Reading a Binder Interface Residue by Residue: A Minibinder Against a Biotin Carboxyl Carrier Protein

The target was the biotin carboxyl carrier protein subunit of acetyl-CoA carboxylase from Flavobacteriaceae, the part of the enzyme that carries biotin between active sites. The binder was a minibinder of three helices. Every structure and every outcome below was computed, not measured, so each statement about binding is a prediction.

Target sequence: MPKAFQTKVNDEFEFDFSEEDIQKQDLINISQNDCHLIFKNQSHLLQVVKKDLLEKTYQVKIDSNIYEVKISNQLDLLIKKLGLSLGKAHLENEIKAPMPGVILEINVEEGQNVKAGESLLVLEAMKMENTITASNDASIKSISVTQGQTVAKNELLIELE

Starting binder sequence: SDDDESEESIARIVGLAVFRLMLEDFVELLRRRRRNGDDDDDEELIENWPDYEPVARRLFRRR

The predicted pose of the binder on its target:
């Protein structure tokens, strides 16, 4: 069975596309960042303004209009649904190491209330100090690491509530 | 209104075009990785794209 892929355009329109939909589209690449797109019986120049494959978000320009397009797979959609159902506890309430490194400082304690932007800990990676901050107001539920501990990418550091 | 329907129709066409472009870029990333070996940045990106690789390979292998 084909997998469902959701595409959101300008945070306003959502579409589910199939592999067949992609195959039927008349798109002619000119260069890495420029394509001809046919609609309304005319060829339009689509220019890629920004690419972010990690976030699955592109910005494109057509006829002086900017479109921001984001793609979600089934896992992304499931995470979004679980976040809405569970109060967004999984992604925003778990602070994980963005890269392997060593914990230099832990600036919070269990039970502490923190505000968005407040420093939680400092991770040393690649000879750089990376300060990890809270993305939203929360309370510290638990701290899974200690100063001096070596951590792997995606290792749980702090759980928020 | 007709304006809303036209805007949505254009958005659909644009979204589909960009989806195809992202798949092409992903396939090129996989080809680059095979030539240059693994990179930590590439590995993270590949982990976020596992469902797209079979689709992309089918779409672009047929040529």
């Amino acid at each position: 069975m084909p997998k469902a892929f959701q595409t959101k355009v300008n945070d306003e329109f959502e579409f589910d596309f199939s592999e067949e939909d992609i195959q039927k589209q008349d798109l002619i690449n000119i260069s890495q960042n420029d394509c001809h797109l046919i609609f309304k019986n005319q060829s339009h120049l689509l220019q890629v303004v920004k690419k972010d494959l990690l976030e699955k978000t592109y910005q494109v320009k057509i006829d002086s209009n900017i479109y921001e397009v984001k793609i979600s797979n089934q896992l992304d959609l499931l995470i979004k649904k679980l976040g809405l159902s569970l109060g967004k506890a999984h992604l925003e309430n778990e602070i994980k190491a963005p890269m392997p490194g060593v914990i230099l400082e832990i600036n919070v304690e269990e039970g502490q209330n923190v505000k968005a932007g407040e420093s939680l800990l400092v991770l040393e990676a690649m000879k750089m100090e990376n300060t990890i901050t809270a993305s939203n107001d929360a309370s510290i539920k638990s701290i899974s690491v200690t100063q001096g501990q070596t951590v792997a990418k995606n290792e749980l550091l702090i759980e928020l509530e | 209104s007709d304006d809303d329907e036209s805007e949505e129709s254009i958005a659909r066409i644009v979204g589909l075009a960009v989806f195809r472009l992202m798949l092409e870029d992903f396939v090129e990333l996989l080809r680059r990785r095979r030539r240059n070996g693994d990179d930590d940045d590439d590995e993270e990106l590949i982990e976020n794209w596992p469902d797209y690789e079979p689709v992309a390979r089918r779409l672009f292998r047929r040529r």

The starting design laid its long first helix across the target's strands. Binder residues I10, A11, I13, V14, A17, V18 and L21 faced a greasy surface that included target F13, F15, L37, F39, Y67 and V69. Further along, binder D25 formed a salt bridge with target K51. The loop residue W49 sat against target L53 and K56, and the third helix brought Y52 to target F5, I71 and N73 and R58 to target E19. Each candidate below changed one or two binder residues of the incumbent, the best design so far, and replaced it only if predicted to bind better.

1. The first candidate was E44R + Y52F. In the starting design, E44 on helix 2 rested against target L54. Y52 on helix 3 touched target F5, I71 and N73, and its side chain hydrogen-bonded to the backbone of S72 and N73. Here is how E44R + Y52F came out: it was predicted to bind the target about as well as the incumbent, which stayed in place. R44 found no lasting partner, while F52 kept F5, gained K56 and lost the hydrogen bonds. The retained aromatic ring may have been enough to offset them, though the pair was not separated.

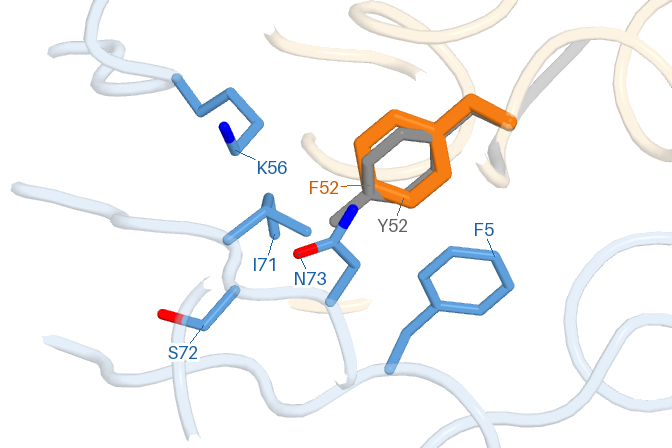
Binder replacement Y52F, old side chain in gray and new one in orange, with target residues F5, K56, I71, S72 and N73 in blue. Here and below, any dashes link polar atoms that lie close in one sampled model; some don't hold up in repeat predictions, and the text doesn't count them.

2. The next candidate was D51Y alone. D51, in the loop before helix 3, formed a salt bridge with target K3. Relative to the incumbent, D51Y was not predicted to alter the association with the target, so the starting design was kept. Y51 gave up K3 and lay against target Q74 instead. The likely reading is that the lost charge pairing was worth little here, or that the new contact made up for it.

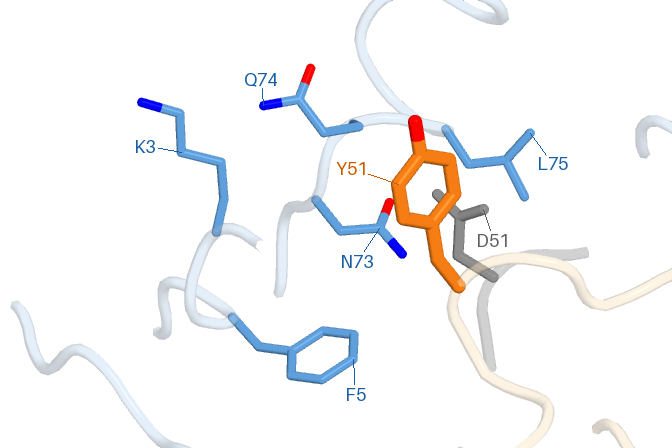
Binder replacement D51Y, shown with target residues K3, F5, N73, Q74 and L75.

3. This candidate was R33L + W49F. R33, late in helix 1, had no lasting target contact. W49 touched target L53 and K56, and its side chain hydrogen-bonded to the backbone of L53. With R33L + W49F swapped in, the binder ended up, by prediction, a stronger binder, and it became the incumbent. L33 now reached target M126, a greasy side chain meeting another. F49 kept L53 and K56 but not the hydrogen bond. The new M126 contact may have helped, but the two replacements were never tested apart.

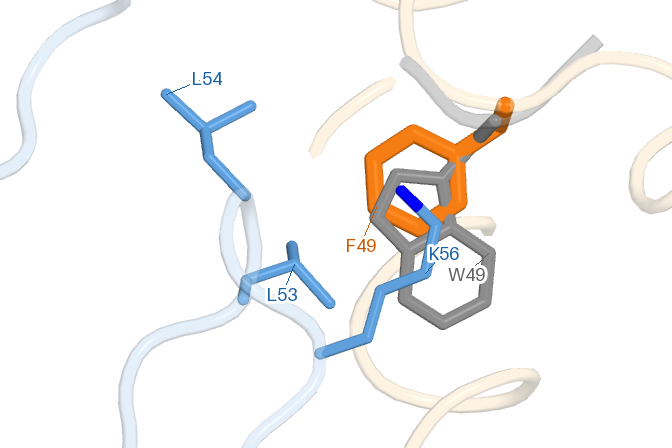
Binder replacement W49F, shown with target residues L53, L54 and K56.

4. The candidate I13M + F49M came next. In the incumbent, I13 on helix 1 sat against target L37, and F49 covered target L53 and K56. The result for I13M + F49M was this: it was predicted to bind the target worse, and the incumbent stayed. M13 actually touched more, reaching both L37 and F39, whereas M49 held no lasting contact. That points toward the loss of the aromatic ring at 49 as the likelier cause, without proving it.

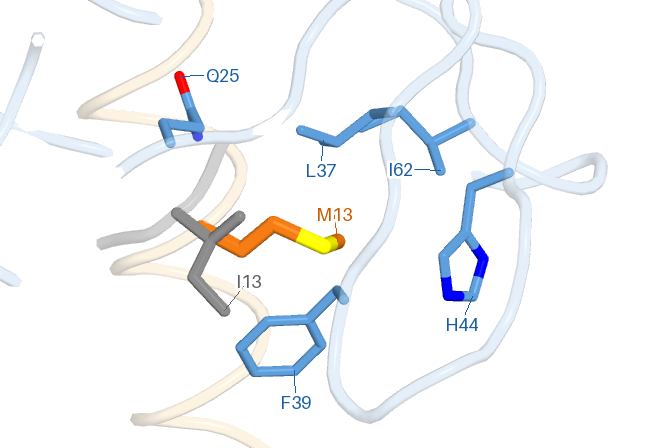
Binder replacement I13M, shown with target residues Q25, L37, F39, H44 and I62.

5. Two charged residues near the start of helix 1 changed in E7I + R12E. Binder E7 lay against target F13 but also close to target E12, a like charge. Binder R12 lay against target F15. Relative to the incumbent, E7I + R12E was predicted to leave the association with the target unchanged, and it was not carried forward. I7 still met F13 and the binder's new E12 still met F15. Since both contacts survived, this edge of the interface was probably not sensitive to charge.

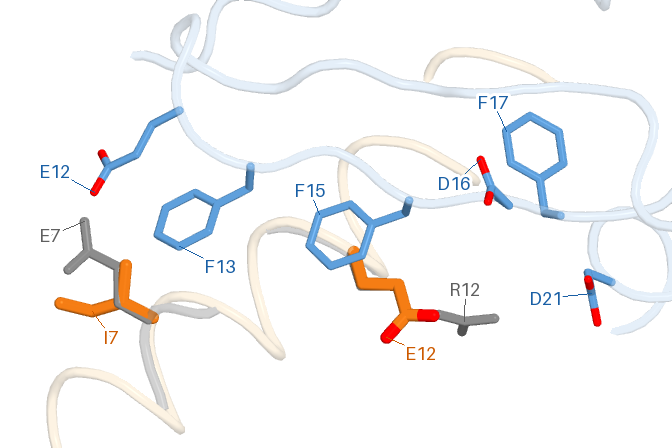
Binder replacements E7I and R12E, shown with target residues E12, F13, F15, D16, F17 and D21.

6. The candidate E44D + L59I made two conservative changes. In the incumbent, E44 touched target M99, P100 and K153 and formed a salt bridge with K153. L59 on helix 3 touched target I22 and Q23. Swap in E44D + L59I and the binder was predicted to end up weaker, so the incumbent stayed. D44 kept the salt bridge and P100 but lost M99, as might be expected of a shorter side chain. I59 kept both its neighbors. The lost reach at 44 is a possible cause, but the contacts do not settle it.

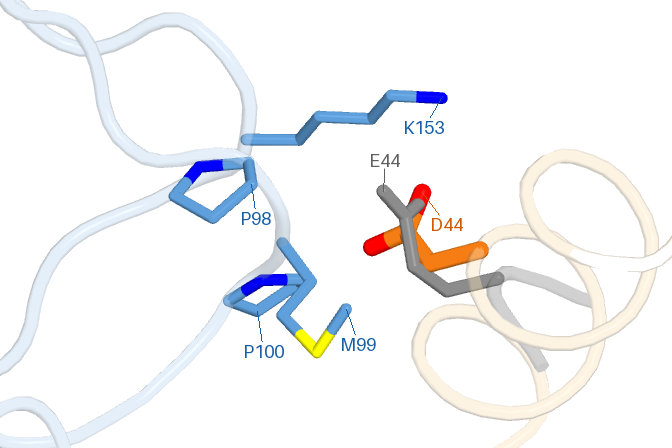
Binder replacement E44D, shown with target residues P98, M99, P100 and K153.

7. The candidate F19Y + F49Y added a hydroxyl to each of two aromatic rings. F19 on helix 1 was set among target F5, I22 and I71, and F49 again covered L53 and K56. As for F19Y + F49Y, it was predicted to bind the target worse, and the incumbent remained. Yet Y19 kept its contacts and added F17, while Y49 added L54 and hydrogen bonds to the backbone of L53 and L54. The contacts at these positions therefore do not explain the loss. One possibility is the cost of placing polar groups against greasy neighbors.

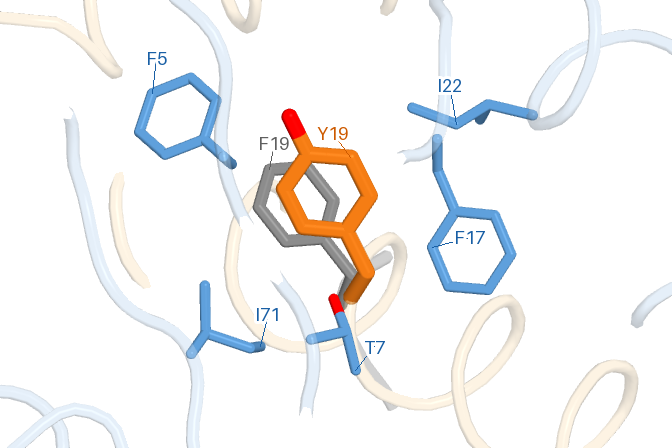
Binder replacement F19Y, shown with target residues F5, T7, F17, I22 and I71.

8. N48Y was tested alone. N48, at the end of helix 2, touched target L54, and its backbone hydrogen-bonded to target K56. Relative to the incumbent, N48Y was predicted to strengthen the association with the target, and it became the new incumbent. Y48 kept both interactions and added target M99. The larger aromatic side chain probably covered more of this greasy patch than asparagine could. With no other replacement present, the gain belongs to this one.

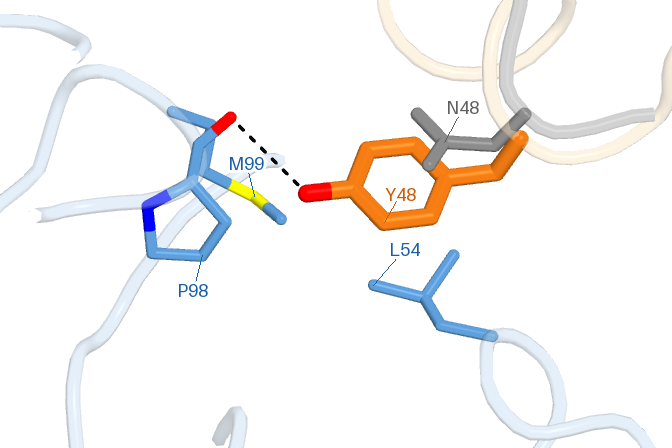
Binder replacement N48Y, shown with target residues L54, P98 and M99.

9. The candidate Y52D + R63W returned to helix 3. Y52 now touched target F5, K56 and N73, with side-chain hydrogen bonds to the backbone of N73 and to D76. R63, at the chain's end, only grazed target N29. With Y52D + R63W in place, the binder was predicted to be far weaker, and the incumbent stayed. D52 kept F5 and formed a salt bridge with K56, but lost N73 and D76; W63 held nothing. The likeliest reason is the loss of the aromatic ring at 52, since one new salt bridge evidently did not compensate.

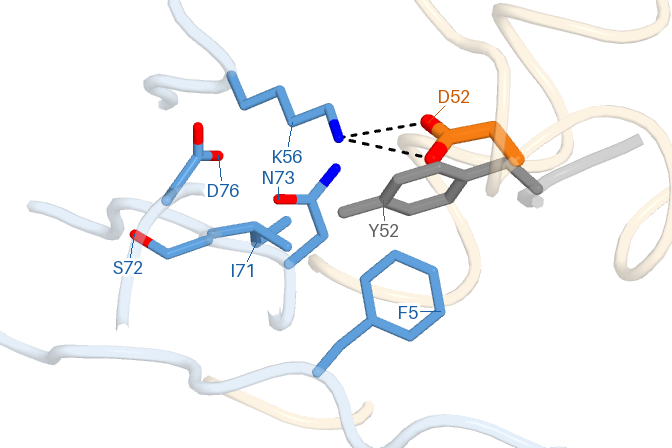
Binder replacement Y52D, shown with target residues F5, K56, I71, S72, N73 and D76.

10. V14A was another single replacement. V14, midway along helix 1, touched target I62 and Y67. The outcome for V14A was that it was predicted to bind the target worse, so it was dropped. A14 still met Y67 but no longer reached I62. The smaller side chain probably left part of that greasy surface uncovered.

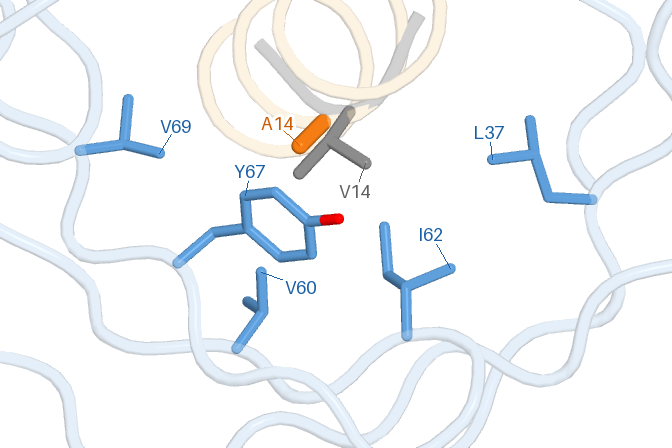
Binder replacement V14A, shown with target residues L37, V60, I62, Y67 and V69.

11. The candidate was A17R + F49H. A17 on helix 1 sat against target L37, and F49 against L53 and K56. Relative to the incumbent, A17R + F49H was predicted to weaken the association with the target greatly, and it was not kept. R17 still touched L37, while H49 had no lasting contact. A large charged side chain in a greasy setting and a lost aromatic contact are both plausible causes, and the test could not divide the blame.

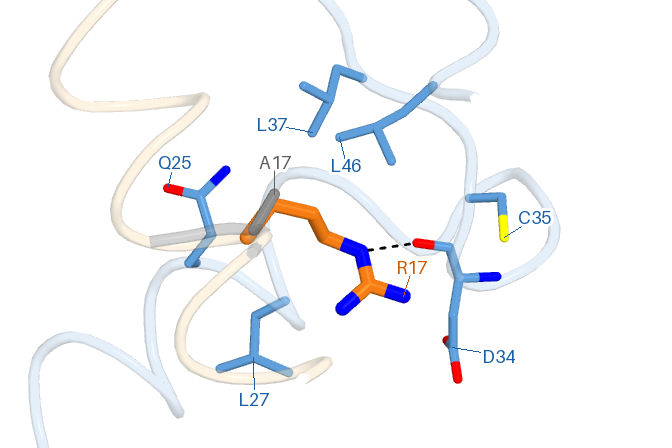
Binder replacement A17R, shown with target residues Q25, L27, D34, C35, L37 and L46.

12. D25Y + G37R followed. D25 on helix 1 formed a salt bridge with target K51, hydrogen-bonded to target Y58 and lay against L53. G37 had only a fleeting contact with target K127. Swapping in D25Y + G37R was predicted to give a much weaker binder, and the incumbent stayed. Y25 kept K51 and L53 and added M128, but the salt bridge and hydrogen bond were gone. R37 had no lasting contact. Losing the negative charge opposite K51 probably mattered, although an added positive charge near K127 could also have hurt.

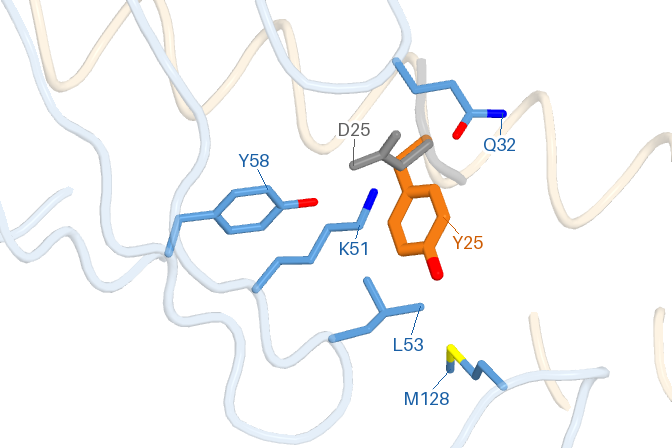
Binder replacement D25Y, shown with target residues Q32, K51, L53, Y58 and M128.

13. The candidate E7P + F19L changed both ends of one stretch of helix 1. E7 lay against target F13 and near the like-charged target E12; F19 touched target F5, I22 and I71. The verdict on E7P + F19L was that it was predicted to bind the target better, and it became the incumbent. P7 had only slight contact with F13, but the like charge was gone. L19 kept all three neighbors and added F17. Leucine evidently suited this greasy pocket, though the gain cannot be assigned to either replacement.

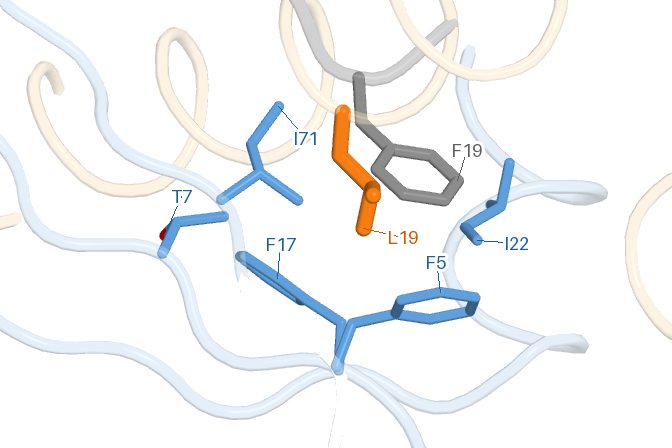
Binder replacement F19L, shown with target residues F5, T7, F17, I22 and I71.

14. A11Y + M22F put larger side chains on helix 1. A11 sat among target V9, F13 and F15, and M22 among L53, Y58 and I71. Relative to the incumbent, A11Y + M22F was predicted to weaken the association with the target greatly, and it was set aside. Both new residues kept their contacts and gained one, Y11 with Y67 and F22 with K56. The contacts thus do not explain the drop; too much bulk for the space is one possibility.

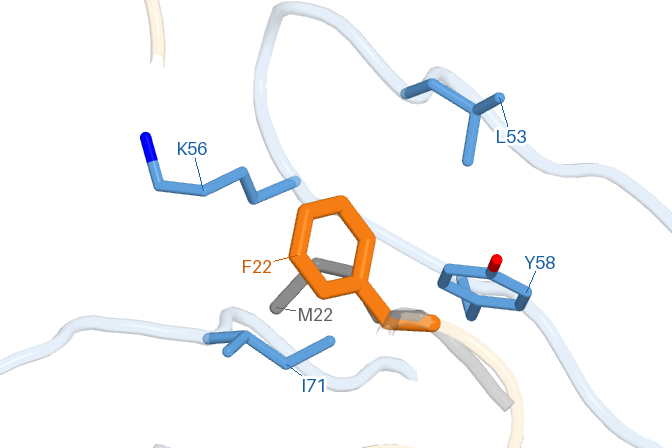
Binder replacement M22F, shown with target residues L53, K56, Y58 and I71.

15. R12G removed a side chain altogether. R12 touched target F15 and F17 but also lay near target K3, a like charge. With R12G swapped in, the binder was predicted to bind just like the incumbent, which was retained. G12 kept only traces of contact with F15 and F17. Losing a like charge may have balanced the lost coverage.

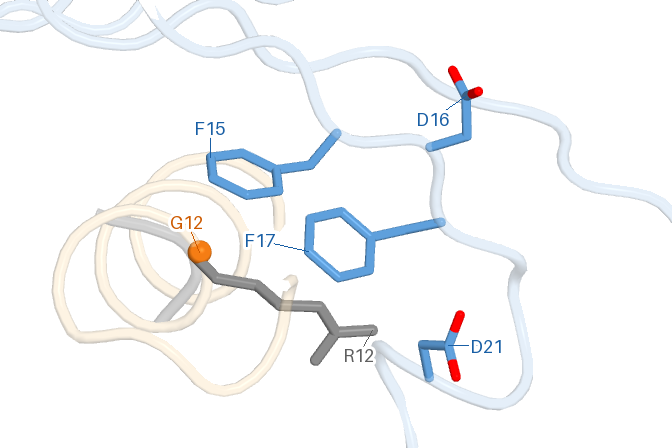
Binder replacement R12G, shown with target residues F15, D16, F17 and D21.

16. The candidate I10P + M22F paired a new change with one seen before. I10 on helix 1 touched target F39 and Y67, and M22 again touched L53, Y58 and I71. As for I10P + M22F, it was predicted to bind the target far worse, and the incumbent stood. P10 lost F39 and only skimmed Y67, while F22 again kept its contacts and added K56. The smaller greasy surface at 10 probably contributed, but M22F may have as well.

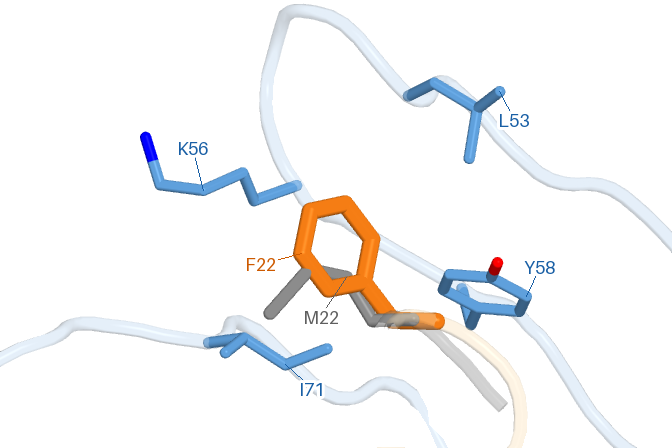
Binder replacement M22F beside I10P, shown with target residues L53, K56, Y58 and I71.

The overall best was therefore the candidate from paragraph 13, which carried R33L, W49F, N48Y, E7P and F19L and was predicted to bind far better than the starting design.

Final binder sequence: SDDDESPESIARIVGLAVLRLMLEDFVELLRRLRRNGDDDDDEELIEYFPDYEPVARRLFRRR

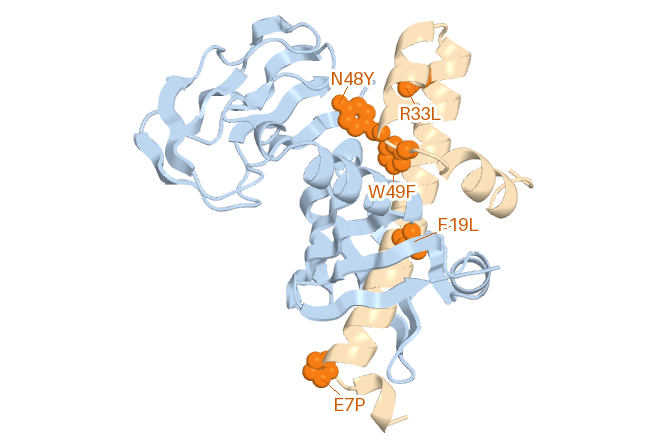
The whole final complex, target in pale blue and binder in pale orange, with the side chains that differ from the start as orange spheres.

What this target wants from a binder, as far as the predictions favor anything, is a well-fitted greasy helix framed by a few polar anchors. On helix 1, positions 10, 14 and 19 faced greasy target residues. The predictions favored valine over alanine at 14, the one clean test there, and leaned toward isoleucine at 10 and leucine at 19. Positions 11, 17 and 22 looked best left as alanine, alanine and methionine, since larger replacements appeared only in much weaker pairs. D25 deserved keeping opposite target K51, with the caveat that it was tested only alongside G37R.

Around target L53, L54, K56 and M99, the predictions favored aromatic residues. Tyrosine at 48 was the clearest gain. Phenylalanine at 49 was the safest choice, because methionine, tyrosine and histidine there all came in weaker pairs. At 52 an aromatic ring seemed to matter more than its hydroxyl, and aspartate was a poor prospect. Glutamate at 44 could pair with target K153, but its value stayed uncertain: arginine there was neutral in the starting design, and aspartate was tested only with L59I.

Positions 12 and 51 were forgiving, so they offer room for other aims. The things to avoid were charge or excess bulk along the greasy face of helix 1, shortened side chains where they cover the target, and the assumption that more contacts mean better predicted binding.